Student: The target is a putative restriction endonuclease domain-containing protein from Cyanophyceae, possibly just one domain of it. Where is the site?

Tutor: It spans the N-terminal stretch, nearby strands and the helical C-terminal end. All structures and outcomes here are computed, not measured: each effect comes from comparing predicted interfaces.

Student: The target sequence is: MSIHLDDSPCLVLTSDIKVRLEEANCYYYPDIAVVCDEREINNTDDFILYPVLIIEVLSKSTESFDRGDKFSDYQTCPTLKEYILIHQNQRKIECHRREDSGVWQEQIYEAGDTVEFTSVGFQGSIASIYRKVPSLV

The starting binder, a nanobody, is: QVQLVQSGGGLVQAGGSLRLSCAASVRSVLLLRAGWYRQAPGKQRELVADITLKGRTNYADSGKGRFTISRDNAKNTVYLQMNRLKPEDTAVYYCHADLLFSSPDDAWGQGTQVTVSS

The predicted pose of the binder on its target:
Amino acid sequence: MSIHLDDSPCLVLTSDIKVRLEEANCYYYPDIAVVCDEREINNTDDFILYPVLIIEVLSKSTESFDRGDKFSDYQTCPTLKEYILIHQNQRKIECHRREDSGVWQEQIYEAGDTVEFTSVGFQGSIASIYRKVPSLV
Amino acid sequence: QVQLVQSGGGLVQAGGSLRLSCAASVRSVLLLRAGWYRQAPGKQRELVADITLKGRTNYADSGKGRFTISRDNAKNTVYLQMNRLKPEDTAVYYCHADLLFSSPDDAWGQGTQVTVSS
């Protein structure tokens, strides 16, 4: 694992902070959100508008929704570059990235892979990320 | 380099209470599983309690029923409430956390002395 955010201007936020999706007219509490927009740095609201990265840790009860309607609503967010789904019961990470064209592409990472969250310049092995999954749940 | 900043601790009479807190020094790093270890003189460092990001708790037998671990994820801060303290709780208390988006990917706090007088 080589890339980190500890000198970054970005903020890492967790499930106590909700994301407002204005076009979809909804709010979601993501497991993890990253904001790098100056408008969010001094934001004192209990919600954010400008995430660059969303990470959801899948559970059996939420998987269908996280992969379906929730992702569709997040796609309406103009700043969002990556939407990440972490499986709990297998070593699998689904990464959805918005290209400059606006098209969303999927990349699947599995055991032995190096995972990249290009929106924030993060890189880590599947093994290293999965060591942390028990710390999330 | 990320630091875990601890506060709380000090001297208290037996039967008293203390609250310890632990937070990351920067906002770009998230505490995942975080908790408290303690070390009395001449003893090995031992787990007291930890808590995951989503709030699942784990307690060592020594403090079970008297200690409560909690977190405020909006502040990226973890707390240990210690009630009905006993002289055998006297130790240096260290917070430890797994970190997201950090290298190294875990950290220890500086330690805080808790002294319980009889």

Tutor: Numbering runs sequentially along each chain, not by an antibody scheme.

Student: What do L32F and L100I do?

Tutor: The mutant ranks worse. In CDR1, Phe32 keeps leucine's contacts with target Lys132, Ser135 and Leu136 and adds target Ile32, while Ile100 in CDR3 nearly loses that isoleucine. The ring may crowd its neighbours, but either edit could be responsible.

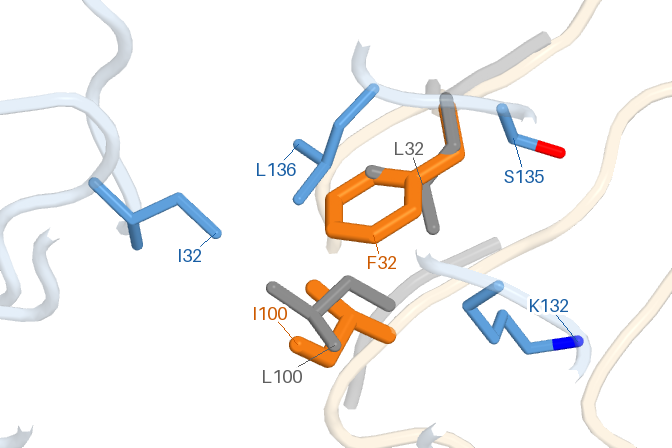
L32F and L100I beside target Ile32, Lys132, Ser135 and Leu136, with old side chains gray, new ones orange and target residues blue. Throughout, dashed lines are the polar contacts of just the one model drawn; the description keeps to bonds found in a majority of the models.

Student: And L32N with T52K?

Tutor: Predicted binding is weaker, and the model cannot place the binder reliably. Binder Leu32 and CDR2's Thr52 both lie against target Ser135, with Thr52 also hydrogen-bonding to the backbone of target Val137. A long, charged lysine may fit poorly there, but that is a guess.

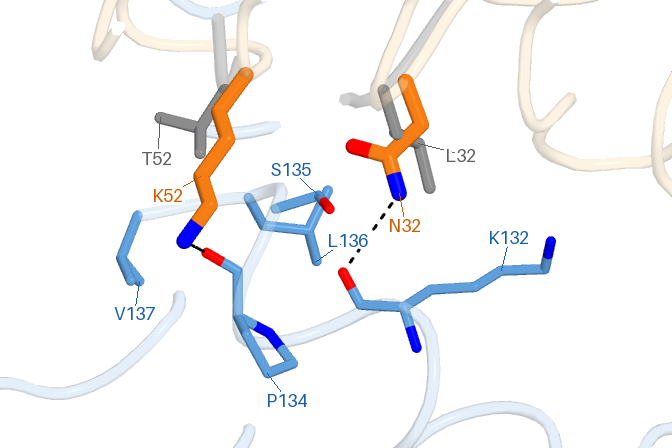
T52K and L32N near target Lys132, Ser135 and Val137.

Student: What about R33K?

Tutor: It ranks about the same. Both CDR1 residues rest against target Ser135 and bond to it backbone to backbone, which needs nothing specific to arginine.

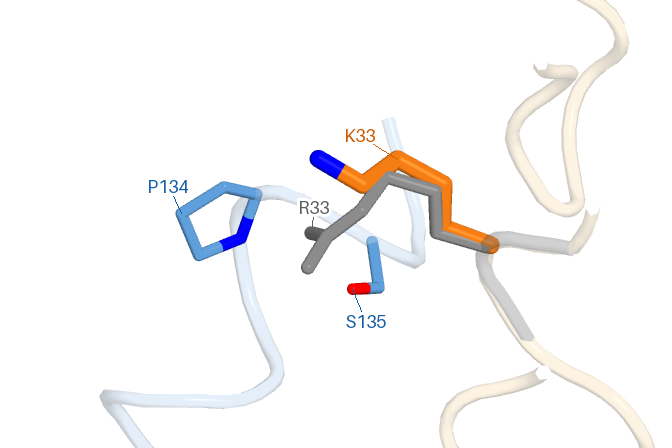
R33K beside target Pro134 and Ser135.

Student: How do L32T and L53V fare?

Tutor: This mutant ranks far better and becomes the working design. Thr32 keeps only target Lys132. In CDR2, Val53 retains target Thr14 and Leu136, gives up target Ile32, and gains packing and another hydrogen bond with target Ser135. Shorter side chains may let the loops settle against the target's C-terminal end, though the credit belongs to the pair.

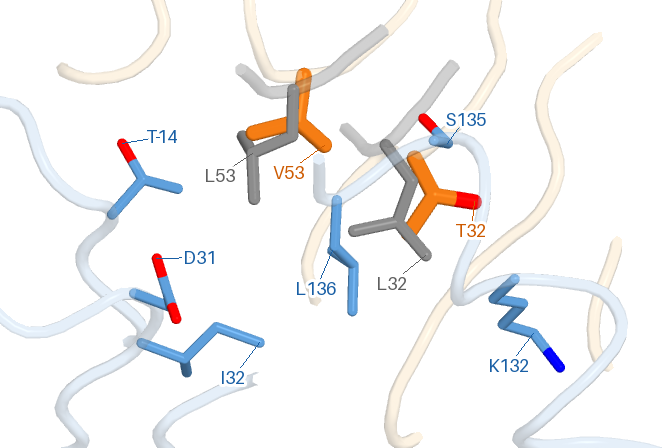
L53V and L32T among target Thr14, Ile32, Lys132, Ser135 and Leu136.

Student: What follows from S102G and D105K in CDR3?

Tutor: Predicted binding weakens. Gly102 lacks the hydroxyl that bonds to target Asp6. Binder Asp105 forms salt bridges with target Arg131 and Lys132 and a hydrogen bond with Ser128; lysine hardly reaches them, probably repelled by the positive charges.

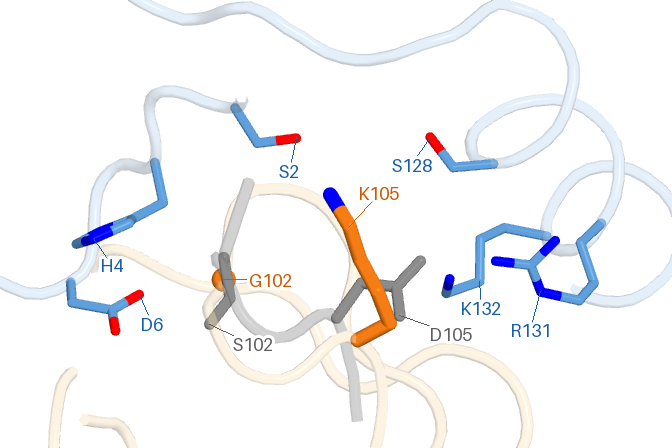
D105K and S102G with target Asp6, Ser128, Arg131 and Lys132.

Student: Take R27K with L100T.

Tutor: That ranks far worse, with no dependable pose to inspect. In the working design, CDR1's Arg27 lies against target Leu11 and pairs backbones with Val12, while binder Leu100 leans on target Lys132. Both replacements offer less packing surface, which might matter.

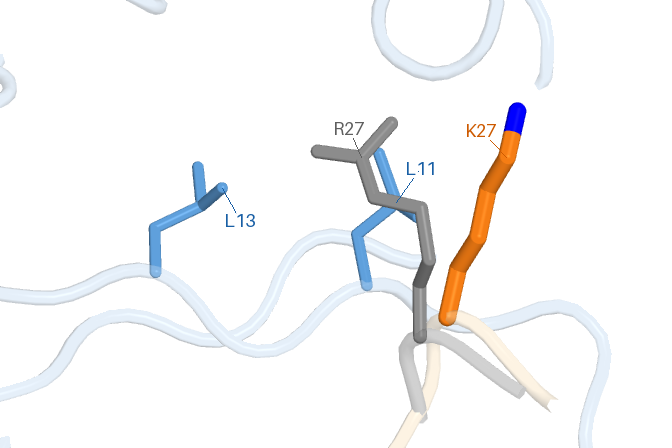
R27K near target Leu11 and Leu13.

Student: And D106E alone?

Tutor: It ranks better and joins the working design. Neither acid at this CDR3 position holds a steady target contact. Elsewhere, binder Asp98 gains a salt bridge with target Arg131, binder Val29 meets target Leu5, and binder Phe101 reaches target Ile32. The benefit looks indirect, perhaps through loop shape.

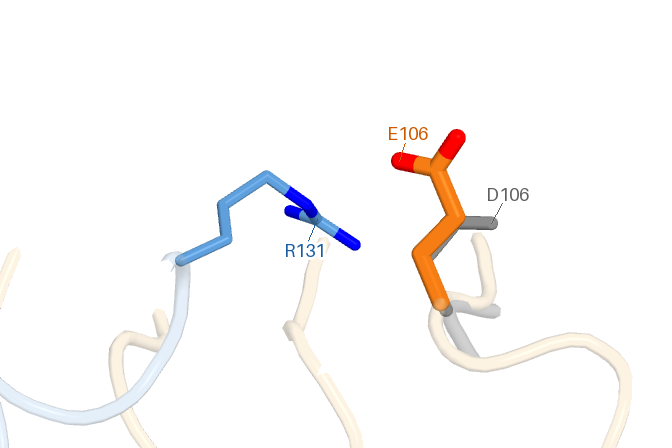
D106E near target Arg131.

Student: What if T32L and V53L restore the leucines?

Tutor: Predicted binding is far weaker. Leu32 again spreads across target Ser135 and Leu136, but Leu53 loses the packing and extra hydrogen bond with Ser135, and binder Lys54 loses its bond to target Ser15. This supports the shorter pair without separating its members.

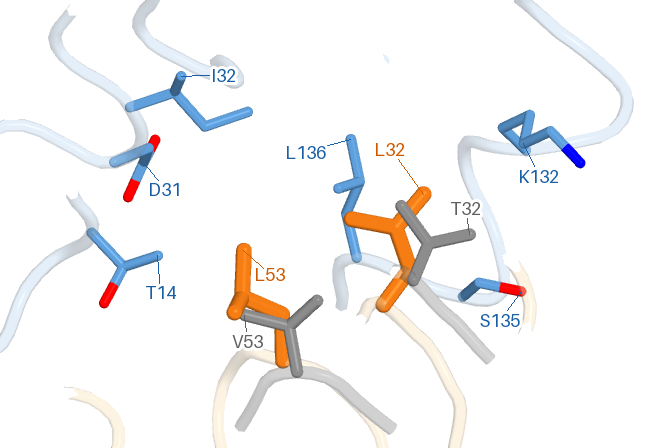
V53L and T32L among target Thr14, Ile32, Lys132, Ser135 and Leu136.

Student: How does R27M compare with the working design?

Tutor: It ranks worse. Methionine preserves the contacts with target Leu11 and Val12, yet binder Val2, Ser28 and Val29 lose packing against target Asp6, Ser8 and Leu5, respectively. Arginine may help position the surrounding loop.

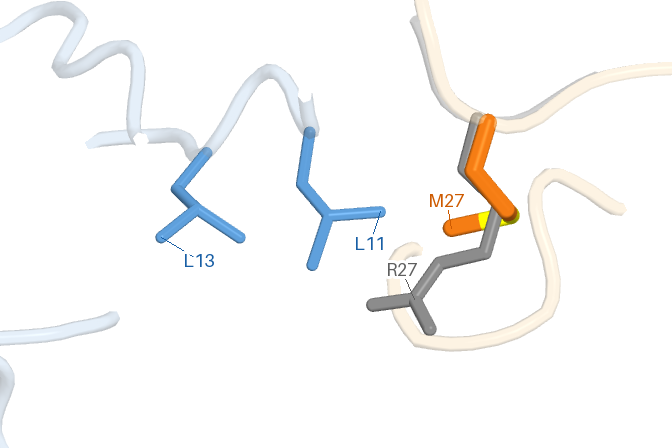
R27M beside target Leu11 and Leu13.

Student: What about V29I with D98G?

Tutor: The mutant ranks far worse. Ile29 in CDR1 adds target Asp6 to its Leu5 contact, but Gly98 in CDR3 gives up the salt bridge with target Arg131. Binder Arg27 and Arg33 also lose backbone bonds to the target. Glycine could loosen CDR3, although the larger isoleucine may contribute too.

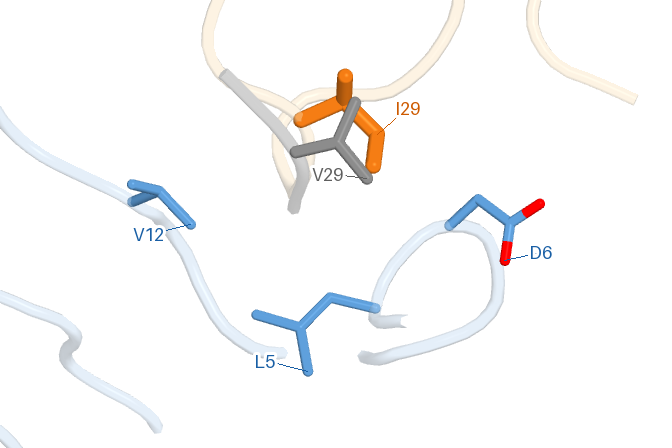
V29I beside target Leu5, Asp6 and Val12.

Student: And R33N with L100I?

Tutor: Predicted binding is weaker. Asn33 keeps the backbone bond to target Ser135, and Ile100 still rests on target Lys132, so their own contacts do not explain it. Elsewhere, CDR1 loses packing with target Leu5, Ser8 and Thr14.

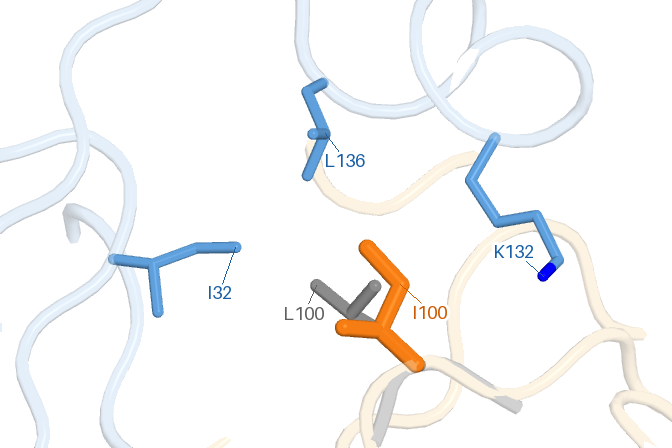
L100I near target Ile32, Lys132 and Leu136.

Student: What happens with V29N and D105N?

Tutor: They rank far worse. Asn29 trades packing on target Leu5 for a hydrogen bond to Asp6. Asn105 still touches target Lys132 but loses both salt bridges and the bond to target Ser128. Asparagine has nearly aspartate's shape, so the missing charge is a plausible cause, though the edits remain entangled.

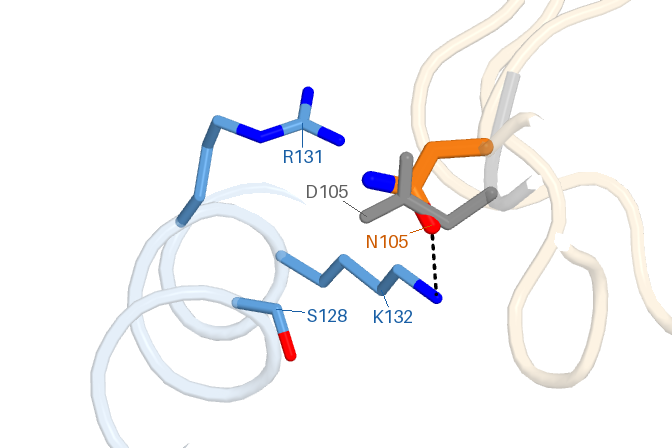
D105N with target Ser128, Arg131 and Lys132.

Student: K54R and R56K exchange the basic residues in CDR2. What results?

Tutor: A worse ranking. Arg54 keeps the salt bridge with target Asp31 but drops the hydrogen bond to Ser15. Lys56 loses arginine's bonds to the backbone of target Pro134 and Val137. Reach and hydrogen-bond geometry seem to matter beyond charge.

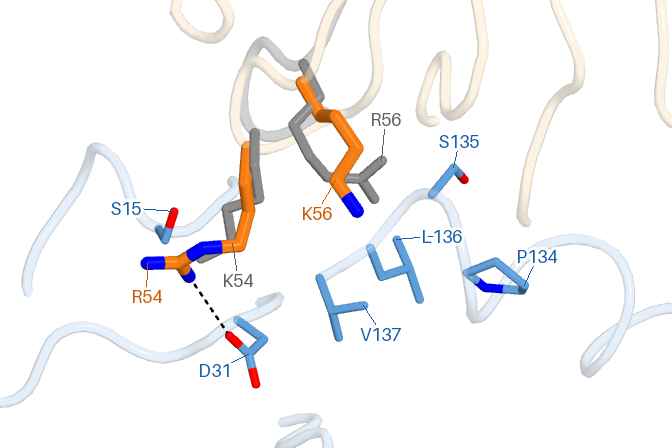
K54R and R56K with target Ser15, Asp31, Pro134 and Val137.

Student: How about D98E and S102D?

Tutor: Predicted binding is far weaker. Glu98 bonds to target Ser135 instead of pairing with Arg131. Asp102 leaves target Asp6 for Met1 and Ser2, possibly because the two acids repel each other.

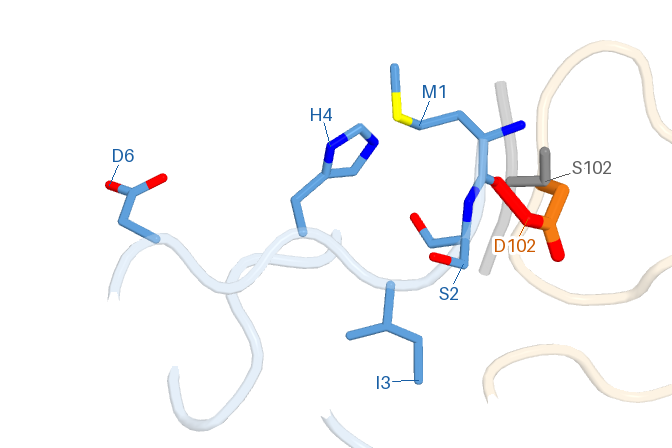
S102D near target Met1, Ser2, His4 and Asp6.

Student: What do L99V and P104L do in CDR3?

Tutor: The mutant ranks better, so both enter the working design. Leu99 only grazes target Lys132, whereas Val99 hydrogen-bonds to it through the backbone. Neither proline nor leucine at 104 makes steady contact, but binder Ser103 and framework Val2 gain hydrogen bonds to target Asp6. Removing proline may free the loop to adjust. The gain comes despite binder Asp98 losing its salt bridge with target Arg131.

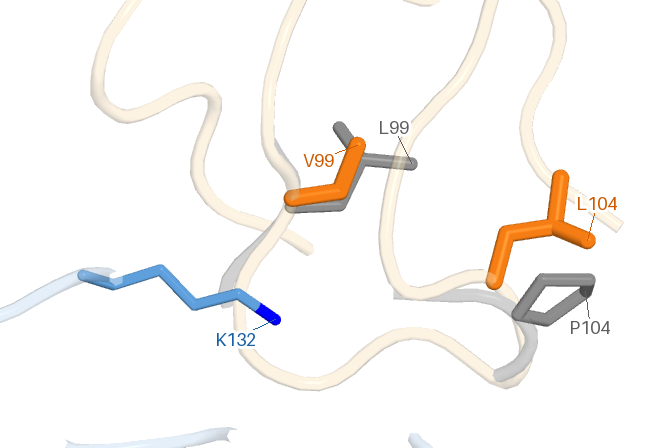
L99V and P104L near target Lys132.

Student: And V26P with R33Y in CDR1?

Tutor: That pair ranks worse. Pro26 presses on target Asp6, which valine only brushes, while binder Val2 loses its bond to that aspartate. Tyr33 packs against target Ser135 but loses the backbone hydrogen bond. The added packing apparently does not repay the lost bonds.

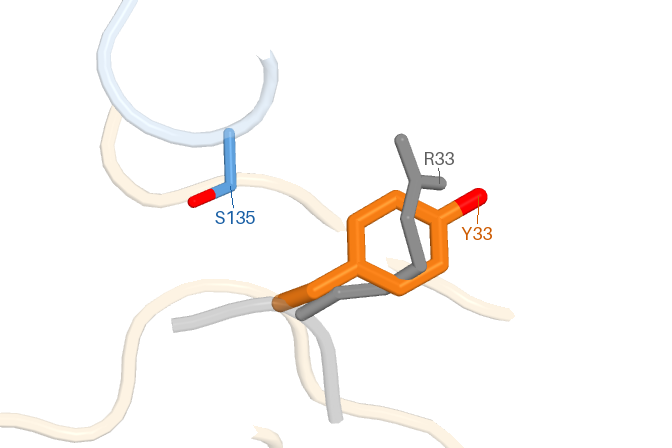
R33Y beside target Ser135.

Student: What is the effect of S28H and R56T?

Tutor: Weaker predicted binding. His28 adds contacts with target Asp6 and Cys10, but binder Val2, Phe101 and Ser103 lose backbone bonds to target Leu5 or Asp6, suggesting crowding. Thr56, like lysine earlier, makes no lasting contact with the target's tail.

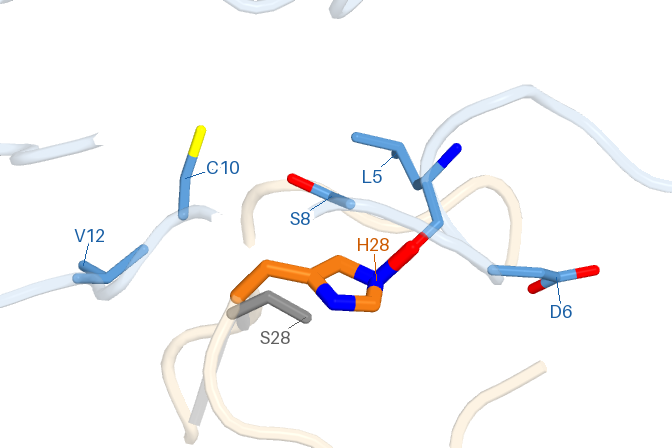
S28H among target Leu5, Asp6, Ser8 and Cys10.

Student: And V53Q with S103K?

Tutor: This ranks far worse. Gln53 gains a hydrogen bond to target Thr14 but, like leucine, lacks valine's packing and extra bond with target Ser135. Lys103 keeps target His4 yet loses serine's bonds to Asp6, despite its complementary charge. Both positions may need compact side chains.

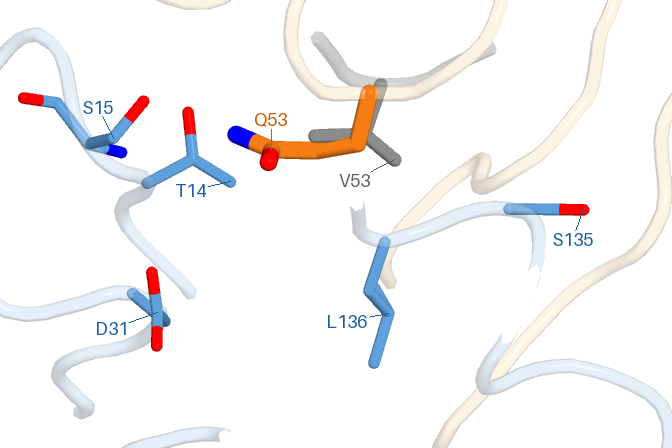
V53Q among target Thr14, Ser135 and Leu136.

Student: Which design is best overall?

Tutor: The working design carrying L32T, L53V, L99V, P104L and D106E. It ranks far better than the start, and its interface is predicted with confidence.

Its sequence is: QVQLVQSGGGLVQAGGSLRLSCAASVRSVLLTRAGWYRQAPGKQRELVADITVKGRTNYADSGKGRFTISRDNAKNTVYLQMNRLKPEDTAVYYCHADVLFSSLDEAWGQGTQVTVSS

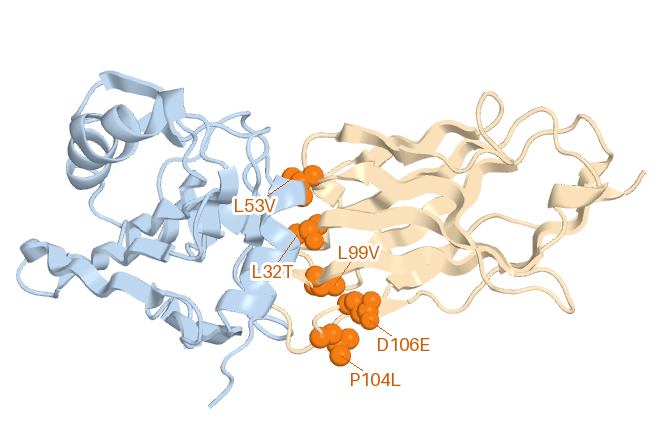
The whole final complex, with the target pale blue, the binder pale orange and side chains that differ from the start as orange spheres.

Student: So what does this target want from a binder?

Tutor: The predictions favor holding both ends of its chain. At the N-terminal end, binder Ser28, Ser102 and Ser103 supply small polar groups for bonding to target Leu5 and Asp6, and binder Arg27 lies along target Leu11 and Val12. Binder Phe101, never varied, fills a hydrophobic patch of target Leu5, Val12, Ile32, Phe117 and Phe122.

At the C-terminal end, they favor compact binder Thr32 and Val53 together, an acidic Asp105 facing target Arg131 and Lys132, and arginine or, in the starting design, lysine at 33. Binder Lys54 pairs with target Asp31, and binder Arg56 reaches the tail's backbone. Within CDR3, Glu106 and the Val99 and Leu104 pair seem to help largely through loop shape.

They disfavor the leucine pair at binder positions 32 and 53, methionine at 27, and mutants that remove the charge at 105, replace Asp98 or Arg56, or disturb the bonds to target Asp6. Most of those edits come in pairs, so individual preferences remain tentative.